A binder for this site on the inclusion body protein had to cover a stretch of strands rich in isoleucine, valine and aromatic side chains while also accommodating the aspartates and arginines among and around them. Burying nonpolar surface is generally favorable, but taking water away from a charge is costly unless something replaces it.

Target sequence: MNVKSSNSITDVIIVIDTDTLINDFKDVDVSKDKDTPTGVSHKYSYMVVRDSLAIHGNGGADLNIKSHVGDVVRIAGVSASDNFDSSVLIYNLKQYGGEEVFSNPHFKKYTRSSMMPKKDKMFPVGYEDQDYWFMLVDITGKGTENYGICFAVYNRPQNGEQSLFGYFYWDPTITVVN

Starting minibinder: GERLTVTYAGIDWIVVNEVRRGNNTLLIFKPLDPEYELELLIYFIRRKDDGSLRIFIFFTPPDRSDR

All structures and outcomes here came from computational predictions, with no affinity ever measured. Substitutions always refer to the binder, and each trial was compared with the running best, initially the starting design.

Trial 1 combined p.Val16Asn and p.Arg21Trp in strand 2. Val16 had rested against target Asp51, while Arg21 had hydrogen-bonded to the backbone of target His42, Lys43 and Ser45 and lain against Lys43 and Tyr46. The variant was predicted to bind far worse, and no reliable binding arrangement emerged. Tryptophan cannot reproduce arginine's spread of hydrogen-bond donors, a plausible cause, although the two substitutions were not separated.

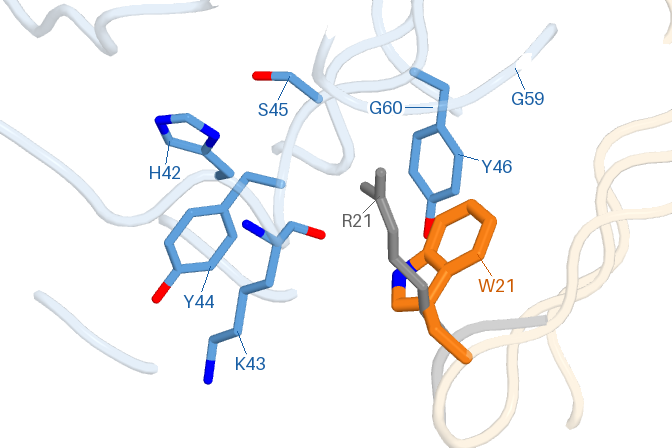
The p.Arg21Trp substitution overlaid on the earlier pose near target His42, Lys43, Ser45 and Tyr46, with the old side chain gray, the new one orange and target residues blue. Each close-up shows one of several predicted models, with close polar atoms joined by dashes; the text follows the consensus of the predictions, so the two can differ.

Trial 2 made p.Arg21Gln, p.Glu37Tyr and p.Phe44Trp. Arg21 had held the target backbone, loop residue Glu37 had grazed target Arg50, and Phe44 in strand 4 had covered target Val15, Tyr46 and Ala80. The modelled interaction became much weaker, leaving the new contacts uncertain. Glutamine may have been too short or tryptophan too bulky, but no single substitution could be blamed.

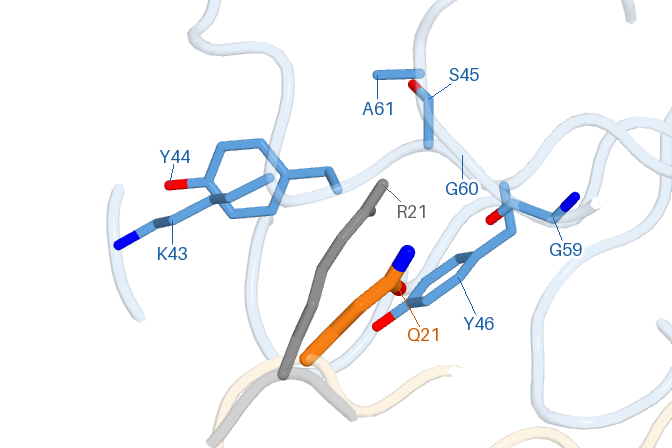
The p.Arg21Gln substitution overlaid on the earlier pose beside target Lys43, Ser45 and Tyr46.

Trial 3 paired p.Leu26Tyr in strand 3 with p.Phe58Asp in strand 5. Leu26 had touched target Tyr46 and Val48, and Phe58 had touched target Val15 and Val78. The pair was predicted to be severely damaging, and the binder could not be placed with confidence. A carboxylate facing valines would be poorly solvated, and the larger tyrosine might also have crowded its neighbors.

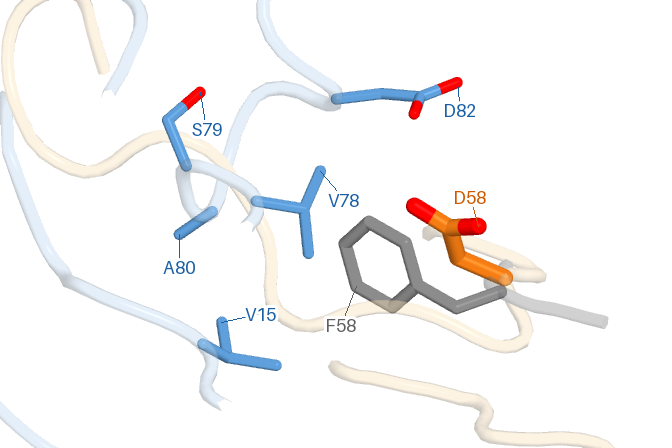
The p.Phe58Asp substitution overlaid on the earlier pose near target Val15, Val78 and Ala80.

Trial 4 introduced p.Ile28Trp and p.Arg67Leu. Ile28 in strand 3 had sat against target Val48 and Asn58, and the terminal Arg67 against target Ile9. Predicted binding was far worse, with no dependable model of the complex. An oversized ring at position 28 was one possible explanation, and loss of the long, charged terminal side chain was another.

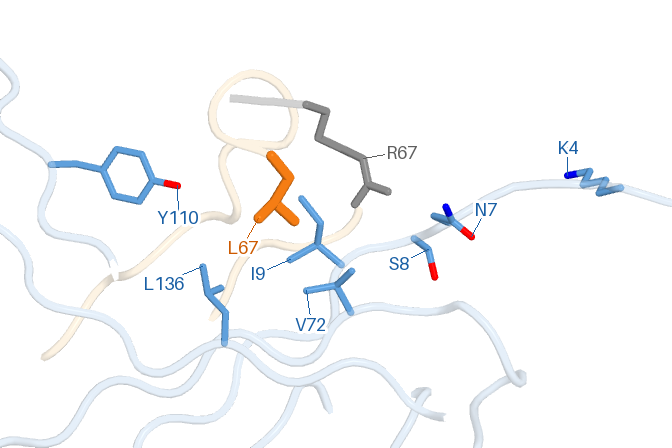
The p.Arg67Leu substitution with target Asn7, Ile9 and Tyr110.

Trial 5 brought together p.Asn24Val, p.Leu40Asp and p.Asp66Tyr. Asn24 in strand 3 had hydrogen-bonded to target Asp17 and Tyr46, and Leu40 in strand 4 had contacted target Ile13, Val48 and Val49. Asp66, in the binder's tail, had leaned on target Tyr110 and formed a salt bridge with Arg112. The modelled interaction weakened greatly, and its geometry was unresolved. Placing a charge on nonpolar surface and removing polar partners elsewhere could both have contributed.

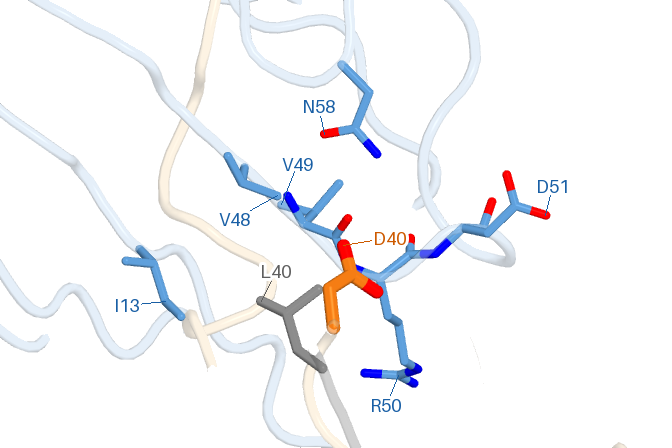
The p.Leu40Asp substitution overlaid on the earlier pose among target Ile13, Val48 and Val49.

Trial 6 tested p.Arg64Pro at a tail position with no consistent target contact. It was predicted to be tolerated, and the starting design remained the running best. Proline also found no lasting partner, so apparently little was gained or lost.

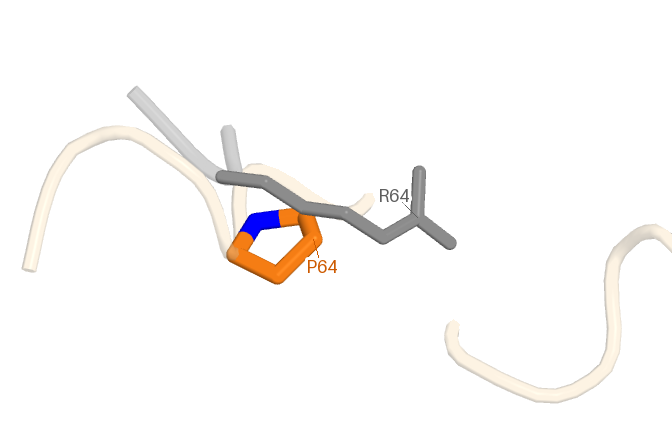
The p.Arg64Pro substitution, with no target residue near enough to be drawn.

Trial 7 made p.Thr60Phe in strand 5, where threonine had touched target Ile13. This variant was predicted to bind better and became the running best. Phe60 kept the Ile13 contact and also reached target Asp11 and Phe134. The larger nonpolar side chain probably covered surface that threonine had left open.

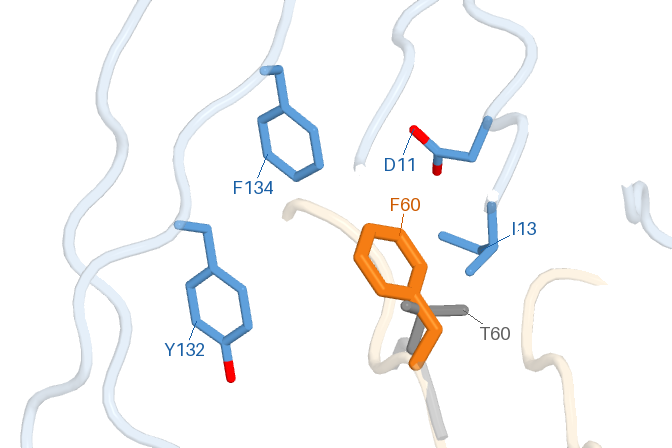
The p.Thr60Phe substitution with target Asp11, Ile13, Tyr132 and Phe134.

Trial 8 tried p.Asp63Ser in the tail, where Asp63 now formed salt bridges with target Arg74 and Arg112. Predicted binding was about the same, and the substitution was not kept. Ser63 only brushed target Met115, and binder Leu38 lost contact with target Arg50. The salt bridges seemed to have offered little net benefit, as is common when ion pairs compete with water.

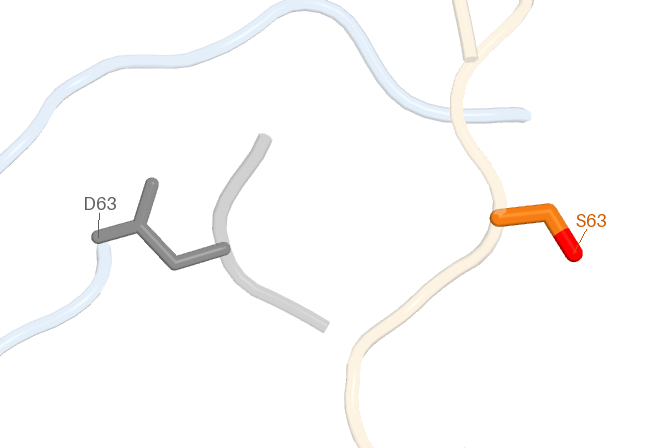
The p.Asp63Ser substitution, with the old binder overlaid on the new pose and no target residue within drawing range.

Trial 9 examined p.Phe56Tyr in strand 5, whose ring had lain over target Ala80 and Ser81. The modelled interaction was essentially unchanged, so the running best stood. Tyrosine touched the same residues, suggesting that its hydroxyl fitted without adding much.

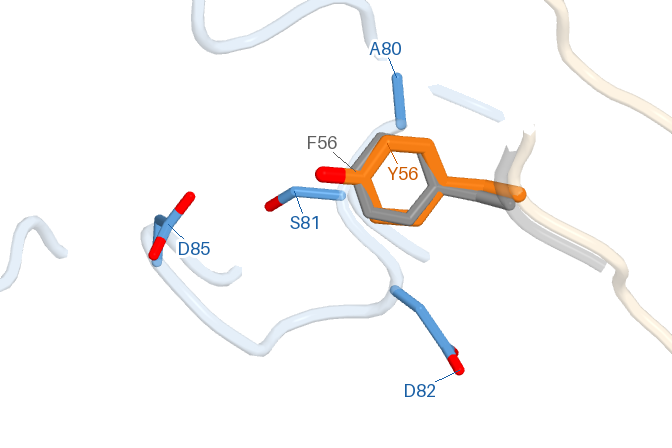
The p.Phe56Tyr substitution beside target Ala80, Ser81 and Asp82.

Trial 10 made p.Val16His, replacing the valine that rested on target Asp51. It was predicted to be damaging and was dropped. Histidine retained that contact and added a hydrogen bond to Asp51, so the contacts did not explain the decline. A new hydrogen bond was no guarantee of a better prediction.

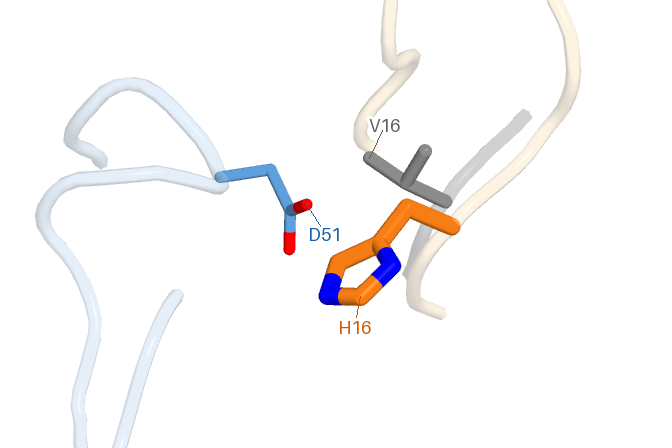
The p.Val16His substitution next to target Asp51.

Trial 11 combined p.Phe56Tyr, p.Phe59Tyr and p.Arg64Pro. Phe56 had covered target Ala80 and Ser81, whereas neither Phe59 in strand 5 nor Arg64 had engaged the target consistently. The modelled interaction got stronger, and all three were carried into the new running best. Tyr56 kept the same partners, Tyr59 still had none, and Pro64 lightly touched target Arg112. Elsewhere, binder Leu26 gained contact with target Val15 and binder Phe44 with target Asp17, while binder Phe60 lost target Asp11 and Phe134. A subtle resettling of the sheet might have been responsible. Although the other two substitutions had been neutral singly, p.Phe59Tyr was never tested alone and could not be given the credit.

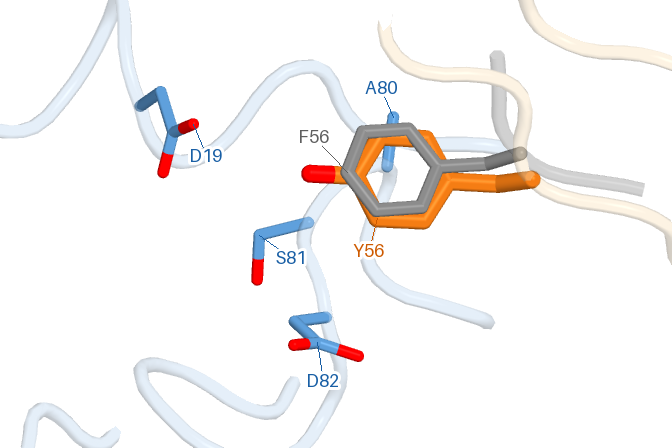
The p.Phe56Tyr substitution with target Asp19, Ala80, Ser81 and Asp82.

Trial 12 introduced p.Asn24Arg, where asparagine had hydrogen-bonded to target Asp17. The variant was predicted to bind worse and was set aside. Arg24 formed a salt bridge with Asp17 and a hydrogen bond to target Thr20, and binder Phe58 picked up target Ala80. These gains did not account for the result. Binder Arg46 already engaged Asp17 and Thr20, however, so a second arginine may have brought competition and charge repulsion.

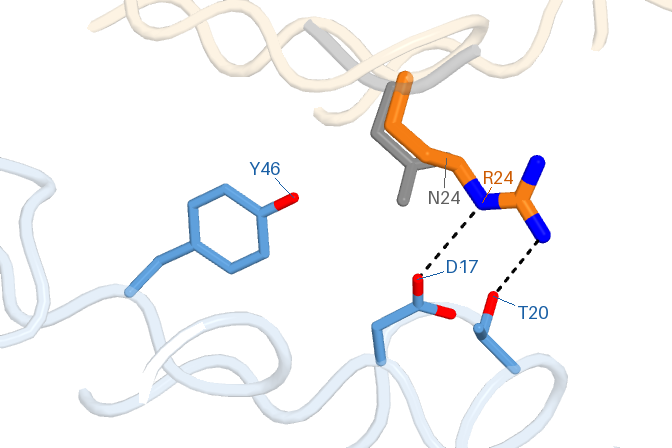
The p.Asn24Arg substitution near target Asp17, Thr20 and Tyr46.

Trial 13 tested p.Ser65Asp at a tail position lacking a regular target partner. It was predicted to be tolerated but no better, and was not retained. Asp65 likewise made no persistent contact. Binder Ile42 gained target Val15, binder Tyr56 hydrogen-bonded to target Asp82, and binder Arg46 exchanged its hydrogen bond to target Thr20 for one to the Ala80 backbone, apparently with little net effect.

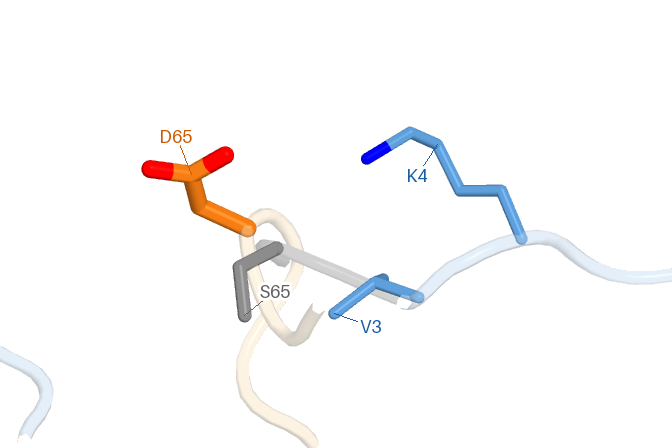
The p.Ser65Asp substitution with target Val3 and Lys4.

Trial 14 made p.Phe58Trp, enlarging a ring that sat on target Val78. The modelled interaction got weaker, so phenylalanine stayed. Trp58 touched target Val15, Val78, Ala80 and Asp82 and hydrogen-bonded to Asp82, but binder Leu26 lost target Val15 and binder Phe44 lost target Asp17. The indole may have made room for itself at its neighbors' expense.

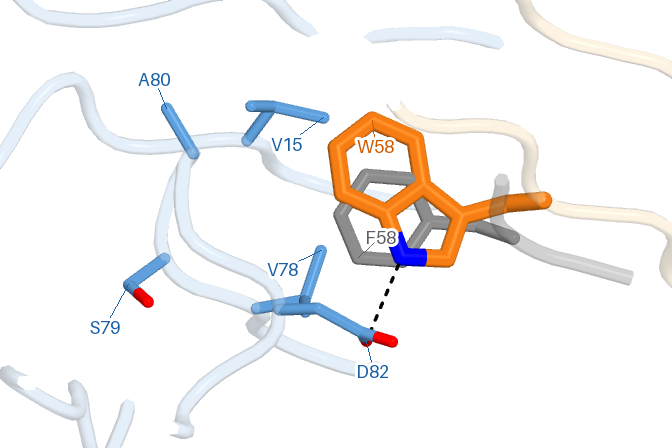
The p.Phe58Trp substitution among target Val15, Val78, Ala80 and Asp82.

Trial 15 paired p.Arg21Tyr with p.Leu38Glu. Arg21 had hydrogen-bonded to the backbone of target Lys43 and Ser45 and lain against Lys43 and Tyr46, while loop residue Leu38 had touched target Arg50. The pair was predicted to bind far worse and was discarded. Tyr21 kept only its packing against Lys43, and Glu38 touched Arg50 without forming a salt bridge. Loss of the backbone hydrogen bonds was a likely cause, consistent with the other Arg21 variants, though each included additional substitutions.

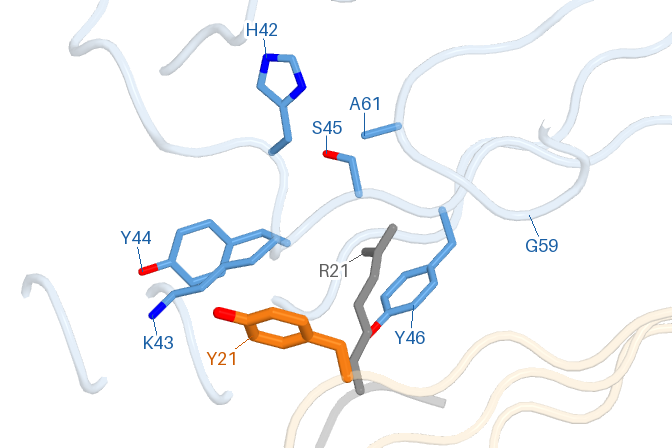
The p.Arg21Tyr substitution beside target His42, Lys43, Ser45 and Tyr46.

Trial 16 joined p.Asp63Ser and p.Ser65Asp. In the running best, Asp63 had a salt bridge with target Arg74, and Ser65 had no stable partner. The combination was predicted to be advantageous and was kept. Ser63 hydrogen-bonded to target Asp11 and Arg74, while Asp65 skimmed target Ile9 and Arg74. The backbones of binder Pro64 and Asp66 gained hydrogen bonds to Arg74, and Pro64 settled against target Tyr132. Moving the negative charge may have let the tail lie closer to the target. Each substitution had been neutral alone, p.Asp63Ser in an earlier background, so the benefit appeared to depend on context.

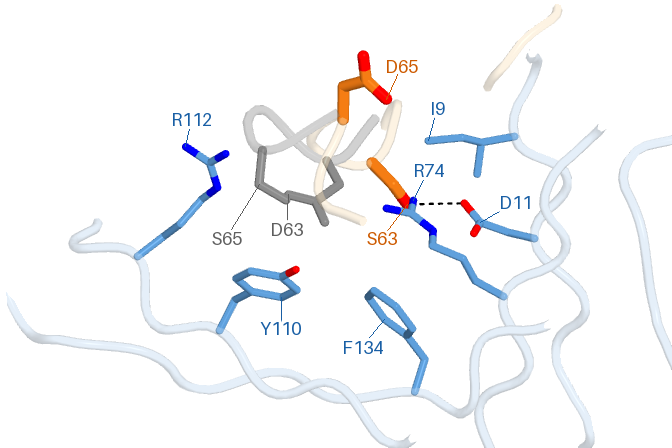
The p.Asp63Ser and p.Ser65Asp substitutions with target Ile9, Asp11, Arg74 and Arg112.

The overall best design came from trial 16 and carried p.Phe56Tyr, p.Phe59Tyr, p.Thr60Phe, p.Asp63Ser, p.Arg64Pro and p.Ser65Asp. It was predicted to bind far better than the start, with a confidently modelled interface.

Final sequence: GERLTVTYAGIDWIVVNEVRRGNNTLLIFKPLDPEYELELLIYFIRRKDDGSLRIYIFYFPPSPDDR

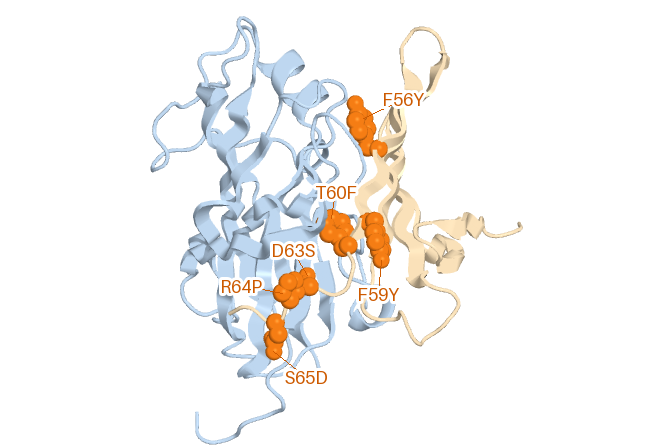
The whole final complex, with the target pale blue, the binder pale orange and side chains that differ from the start shown as orange spheres.

The predictions favored a nonpolar binder face, with Leu26, Ile28, Leu40 and Ile42 gathered around target Val48, Phe44 and Phe58 over target Tyr46, Val78 and Ala80, and Phe60 on target Ile13. Phenylalanine at position 60 was the only improvement traced to a single substitution, and position 56 accepted either phenylalanine or tyrosine.

Around that face, the favored designs kept binder Arg21 donating hydrogen bonds to the target backbone, and binder Asn24 and Arg46 meeting target Asp17. The preferred tail had a small hydroxyl side chain at 63, proline at 64 and aspartates at 65 and 66, offering its backbone to target Arg74 and Asp66 to target Arg112.

The predictions disfavored histidine at binder position 16, arginine at 24 and tryptophan at 58, even though each made new contacts. With less certainty, because these changes came only in combinations, they also argued against replacing Arg21, enlarging positions 26, 28 or 44, and putting aspartate into the nonpolar face at 40 or 58.